Designing a minibinder against a Bacillota flavodoxin

The target is flavodoxin from Bacillota, a small flavin-carrying electron-transfer protein.

Target sequence: MKTVIVYYSYRGTTKKYSESLSKETGADIFEVQALKRKSIFGVALTECPKSLMQKPTKIQSINLDLSGYQKIILAFPLWAGFPAPTFNNIVNILPSGKEVEIIIISGGGITKPENKEKIIALVNKTGSTVVNYKDVLNTNVK

Starting binder sequence: SEEDEEKIEIYKEVYEKNKEEIIKAALERVKGKTDDPDIIQHTIEDKFLTLFFKNRGSVEKELERRKKARQ

Predicted structure:
């Protein structure tokens, strides 16, 4: 099964997790980059509302053709109870007919059930299917 | 925008008032689990973002107060 890990990392924890998973499984790996790296105060002001509202943010141009993969792993930090808004940019270009795994890396919490439903629904609307959802505590990242 | 910059300044003030508690809570959460400075910083930032959302209404009220003071 041809698999790609698409991730966004702000402090490097999601990157560490994703690189380890890529080595372990042989999956291809791709980093989504925000157009610019904001301070945590800028994240609080502009990015957390986009996460909460499930809206995209400004990202650097990506040259990623997802259509060649059967499974797509989305690894993102949790901001305001939702994945960072770069997640929504990737969902907007997600092909249909794929298996999707969602991995959320956070410093303390799990995704609340009501938010998890909205996140899964957003991905499923693309015609792909969420087959797994994991909350990963950042202290478990090696 | 100038309004966004003023909001950022208010958020910095909230962080500065609370940073000792934020750092203490983050260090307690990672105690005995990791010494990785990147994971510790990630935890501090998660705690700050949680505090920010809890106090989001207060920040909006403070912004409105400062706008009125300029009229």

The site on the target has a hydrophobic patch, formed by Ile40, Phe41, Val43, Ala44, Leu45 and Cys48 with the loop residue Trp79. Beside it lies a more polar region that includes Arg11, Thr13, Lys16, Asn138 and Thr139. The 71-residue binder meets the site with two helices and their connecting loop. All structures and outcomes here come from computation, and none has been checked by measurement. Each step is compared with the baseline, the best design up to that point.

Step 1. What happens with Lys12Tyr + Leu49Pro, one mutation in each binder helix? Result: Predicted binding is greatly reduced. Binder Lys12 normally lies against target Phe41 and Leu49 sits in the hydrophobic patch, but the variant cannot be placed reliably. Proline may distort the second helix, although this pair alone cannot show which mutation is responsible.

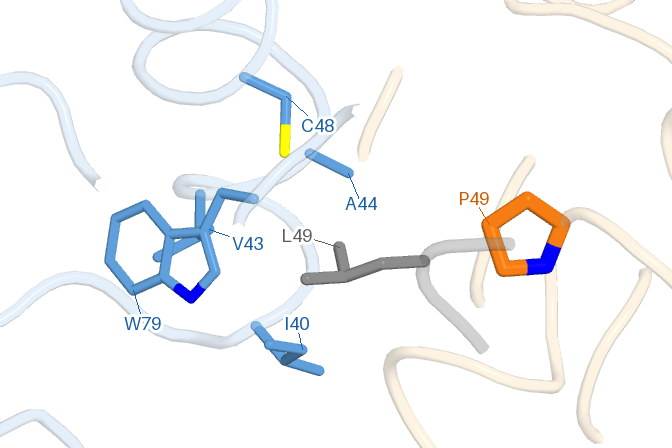
Leu49Pro overlaid on the baseline pose, with the old side chain gray, the new one orange, and target Ile40, Val43, Ala44, Cys48 and Trp79 blue. In every panel, a dashed line is a polar contact in that particular model; the description keeps to bonds found in a majority of the models.

Step 2. What does Lys12Tyr do by itself? Result: It is predicted to be very harmful. Again no dependable binding arrangement emerges, so proline is not needed for a large loss. Lysine's slender, flexible chain may fit beside target Phe41 more easily than a ring does.

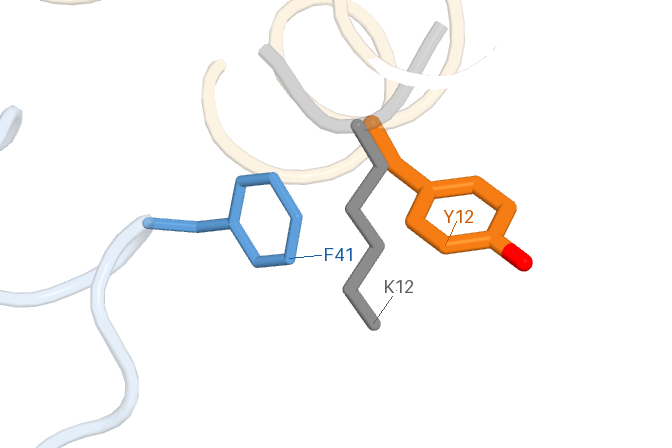
Lys12Tyr overlaid on the baseline pose beside target Phe41.

Step 3. How does Ile39Ser, early in the second helix, fare? Result: It comes out far behind in the prediction. The isoleucine rests against target Asn138 and Thr139, whereas the serine variant has no trustworthy placement. Even polar residues offer surface to pack against, and serine is probably too small and polar to cover it.

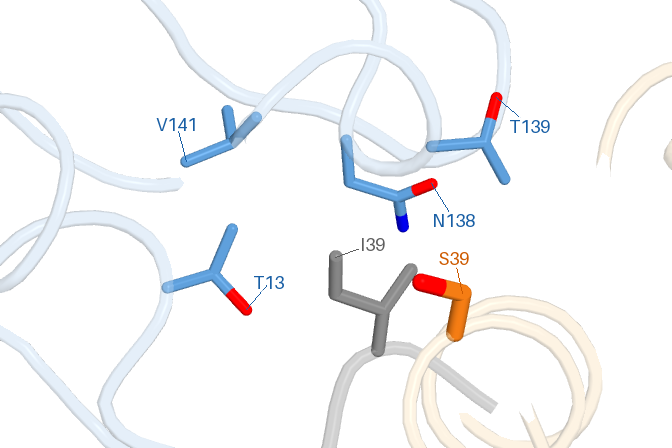
Ile39Ser with target Thr13, Asn138, Thr139 and Val141.

Step 4. What is the effect of Glu45Met in the second helix? Result: The modelled interaction gets much weaker. Glutamate forms a salt bridge with target Arg11 and touches Ile40. Methionine touches both and also reaches target Tyr10, Val43 and Trp79, but the salt bridge disappears, as does the hydrogen bond from binder His42 to target Asn138. Wider packing apparently cannot replace these polar interactions.

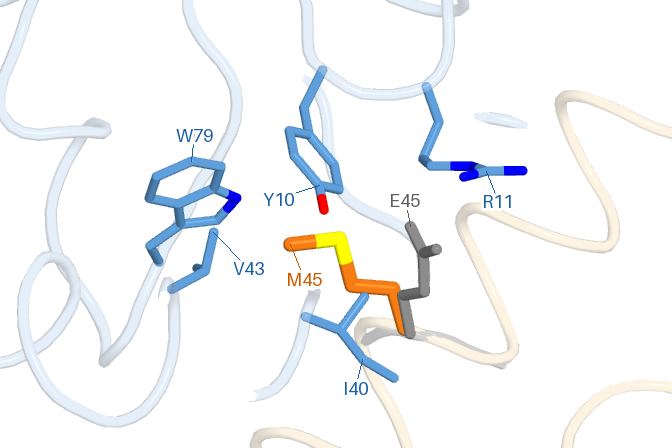
Glu45Met among target Tyr10, Arg11, Ile40, Val43 and Trp79.

Step 5. What about Phe52Leu, farther along that helix? Result: Predicted binding is greatly improved, and this variant becomes the baseline. Phenylalanine contacts target Ala44, while leucine meets both Ala44 and Phe41. The smaller, branched side chain seems to fit this surface better, even though binder His42 loses contact with target Ser106, and binder Glu45 with target Ile40.

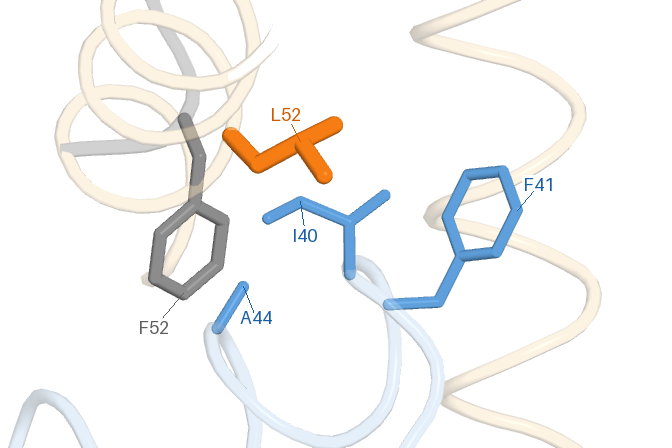
Phe52Leu beside target Ile40, Phe41 and Ala44.

Step 6. How does Lys7Val in the first helix compare? Result: It is predicted to be strongly deleterious. Both side chains lie against target Leu45, so the contacts do not explain the loss. Valine's lower helix propensity or the removal of a charge could contribute.

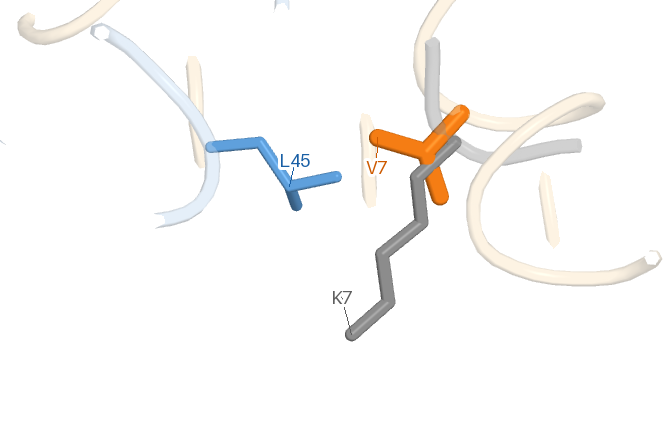
Lys7Val next to target Leu45.

Step 7. What follows from Tyr15Phe + Leu52Met, which alters both helices? Result: The pair comes out far behind in the prediction. In the baseline, both binder residues touch target Phe41, and Leu52 also meets target Ala44. The variant's position on the target is uncertain, and the missing hydroxyl cannot be judged separately from the more flexible methionine.

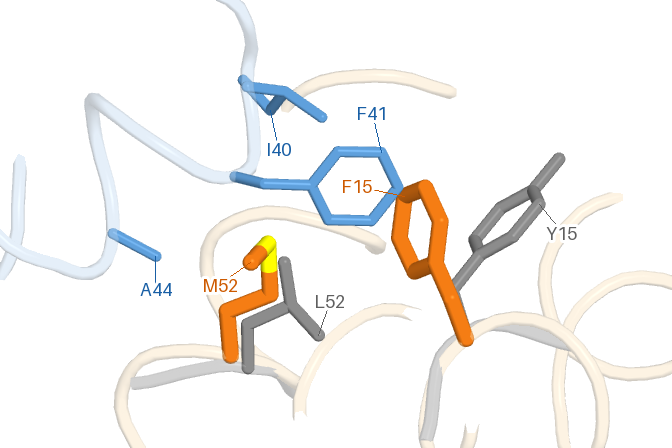
Tyr15Phe + Leu52Met overlaid on the baseline pose near target Ile40, Phe41 and Ala44.

Step 8. What does Lys12Trp do in the first helix? Result: Predicted binding is sharply reduced. Tryptophan keeps lysine's contact with target Phe41, so the contacts offer no clear cause. Together with the tyrosine variant, this suggests that the position disfavors bulky rings or benefits from a positive charge.

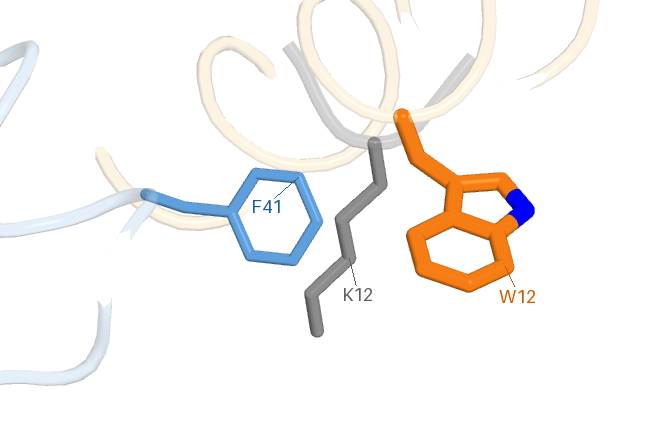
Lys12Trp beside target Phe41.

Step 9. How does the design respond to Lys12Asp + Leu49Met? Result: The modelled interaction gets far weaker. Binder Asp12 still touches target Phe41. Binder Met49 retains target Val43, Cys48 and Trp79 but loses Ile40 and Ala44, while binder Ile8 shifts from target Leu45 to Phe41. The charge reversal, the altered packing or both could be responsible.

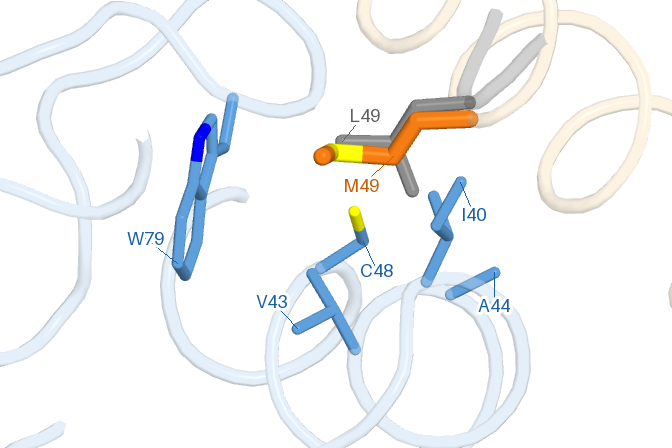
Leu49Met with target Ile40, Val43, Ala44, Cys48 and Trp79.

Step 10. And Leu49His on its own? Result: It is predicted to be very harmful. Leucine nestles among target Ile40, Val43, Ala44, Cys48 and Trp79, whereas the histidine variant yields no reliable complex. A polar ring is probably costly to bury in such hydrophobic surroundings.

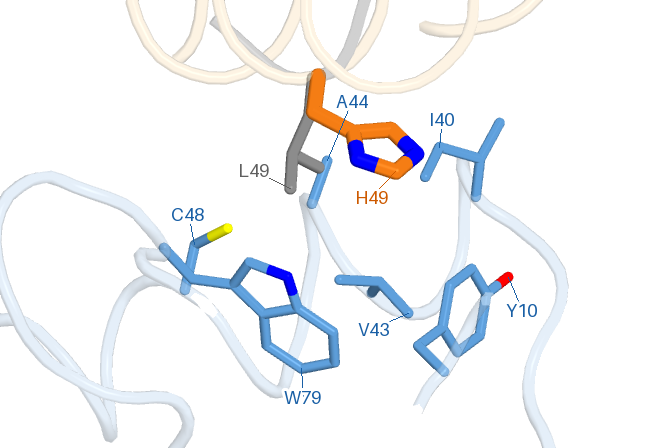
Leu49His overlaid on the baseline pose among target Tyr10, Ile40, Val43, Ala44, Cys48 and Trp79.

Step 11. What comes of Asp38Pro, near the start of the second helix? Result: Predicted binding is essentially unchanged, and the mutation is not kept. Aspartate only grazes target Arg11, and proline makes no lasting contact. Nearby, binder Thr34 replaces Lys33 against target Thr139. Proline is often tolerated in a helix's first turn, which may apply here.

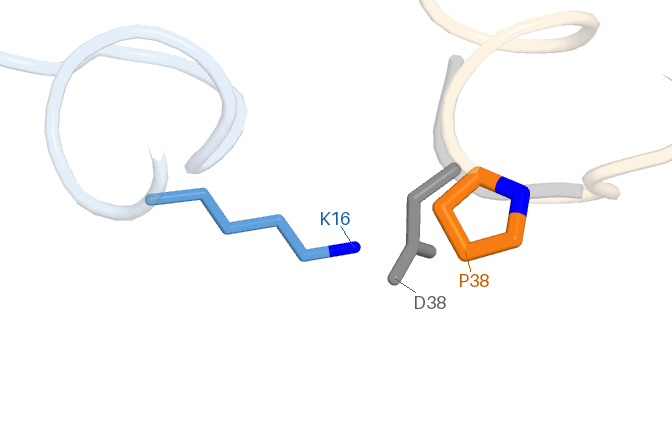
Asp38Pro shown with target Lys16.

Step 12. Where does Glu45Asp leave the design? Result: It comes out ahead in the prediction and joins Phe52Leu in the baseline. Aspartate preserves the salt bridge to target Arg11 and regains contact with Ile40. Binder His42 also picks up target Ile105 and Ser106, though binder Asp46 stops packing against target Gly107. The shorter acid may let the helix settle better while keeping the charge that methionine lacks.

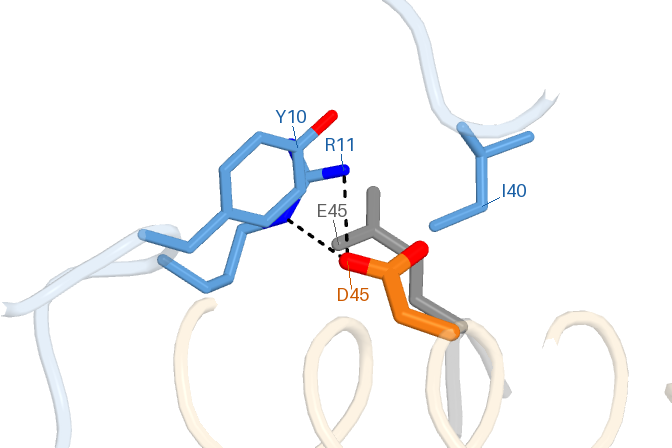
Glu45Asp with target Tyr10, Arg11 and Ile40.

Step 13. What happens with His42Arg, a turn earlier? Result: The modelled interaction gets weaker. Histidine hydrogen-bonds to target Thr13 and Asn138. Arginine trades these bonds for one to the backbone of target Ile105, and the backbone of binder Ile39 loses its bond to target Asn138. The compact ring seems to suit this polar region better than a long, positive side chain beside target Arg11.

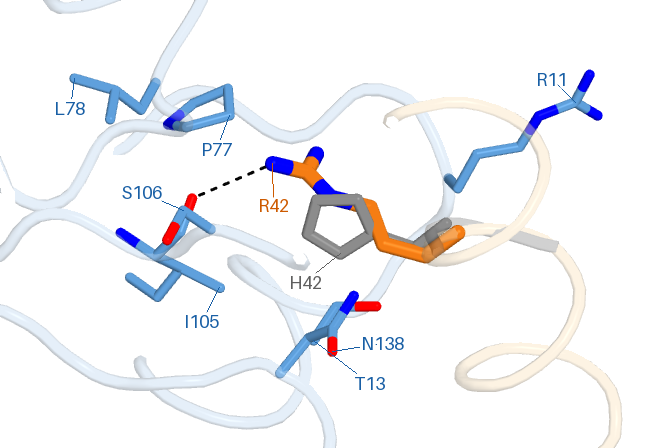
His42Arg among target residues including Arg11, Thr13, Ile105, Ser106 and Asn138.

Step 14. How does Tyr11Asn in the first helix turn out? Result: It is predicted to be deleterious. Tyrosine leans on target Leu45, while asparagine only brushes Phe41. The small polar side chain probably leaves part of the hydrophobic patch uncovered.

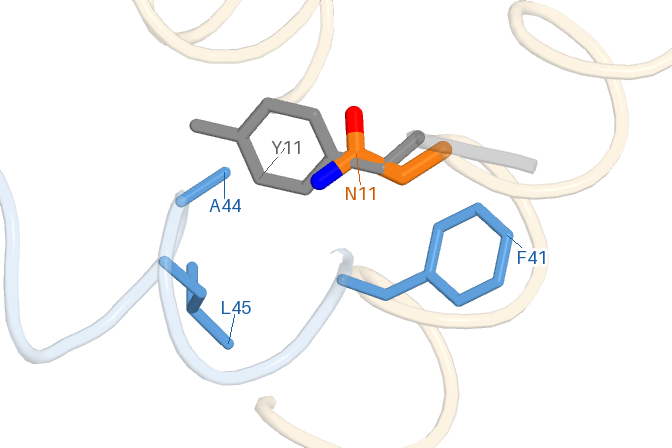
Tyr11Asn near target Phe41, Ala44 and Leu45.

Step 15. What is the effect of Glu3Asp + Phe48Ile, one in each helix? Result: Predicted binding is improved, and both mutations enter the baseline. Binder position 3 has no persistent target contact before or after. Phe48 touches the target in the starting design but no longer does so consistently in the baseline, whereas Ile48 rests on target Ile40. That contact is a plausible explanation, but neither mutation is tested alone.

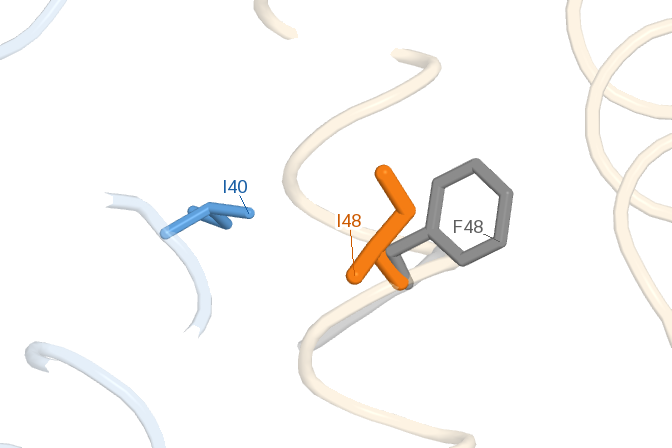
Phe48Ile beside target Ile40.

Step 16. What does Lys33Thr do in the connecting loop? Result: It is predicted to be roughly neutral, so the baseline keeps lysine. Either residue touches target Thr139, suggesting that this contact needs neither lysine's length nor its charge.

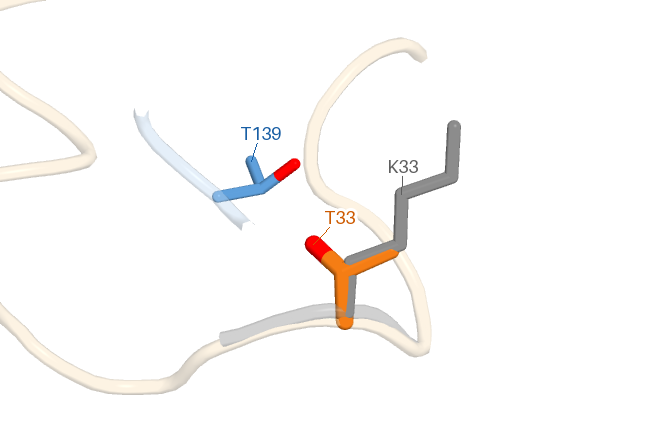
Lys33Thr next to target Thr139.

The best design overall carries Glu3Asp + Glu45Asp + Phe48Ile + Phe52Leu. It comes out far ahead of the start in the prediction, and its interface is modelled with confidence.

Final binder sequence: SEDDEEKIEIYKEVYEKNKEEIIKAALERVKGKTDDPDIIQHTIDDKILTLLFKNRGSVEKELERRKKARQ

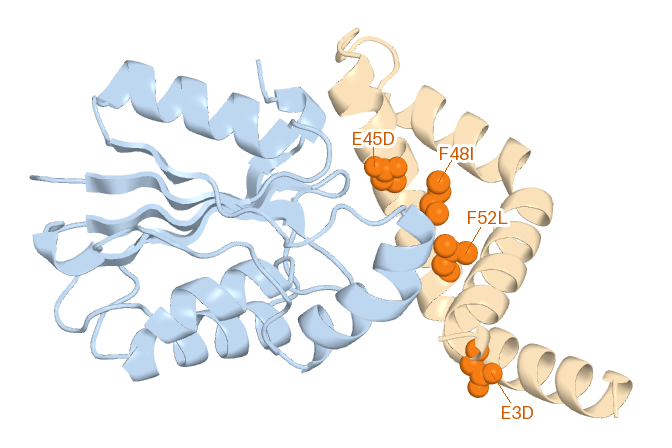
The final complex, with the target pale blue, the binder pale orange and the side chains that differ from the start as orange spheres.

Against this target's hydrophobic patch, the predictions favor branched aliphatic side chains on the binder's second helix: leucine at 49 and 52, and possibly isoleucine at 48. On the first helix, they favor keeping Lys7, Tyr11 and Lys12, which cover target Leu45 and Phe41. In the polar region, they prefer an acid at binder position 45, especially aspartate, to pair with target Arg11. They also favor binder His42 beside target Thr13 and binder Ile39 against target Asn138 and Thr139.

Binder positions 33 and 38 tolerate the substitutions tried. The predictions argue against bulky rings at 12, valine at 7, small polar residues at 11 or 39, arginine at 42, histidine at 49, and giving up the charge at 45 for more hydrophobic contact.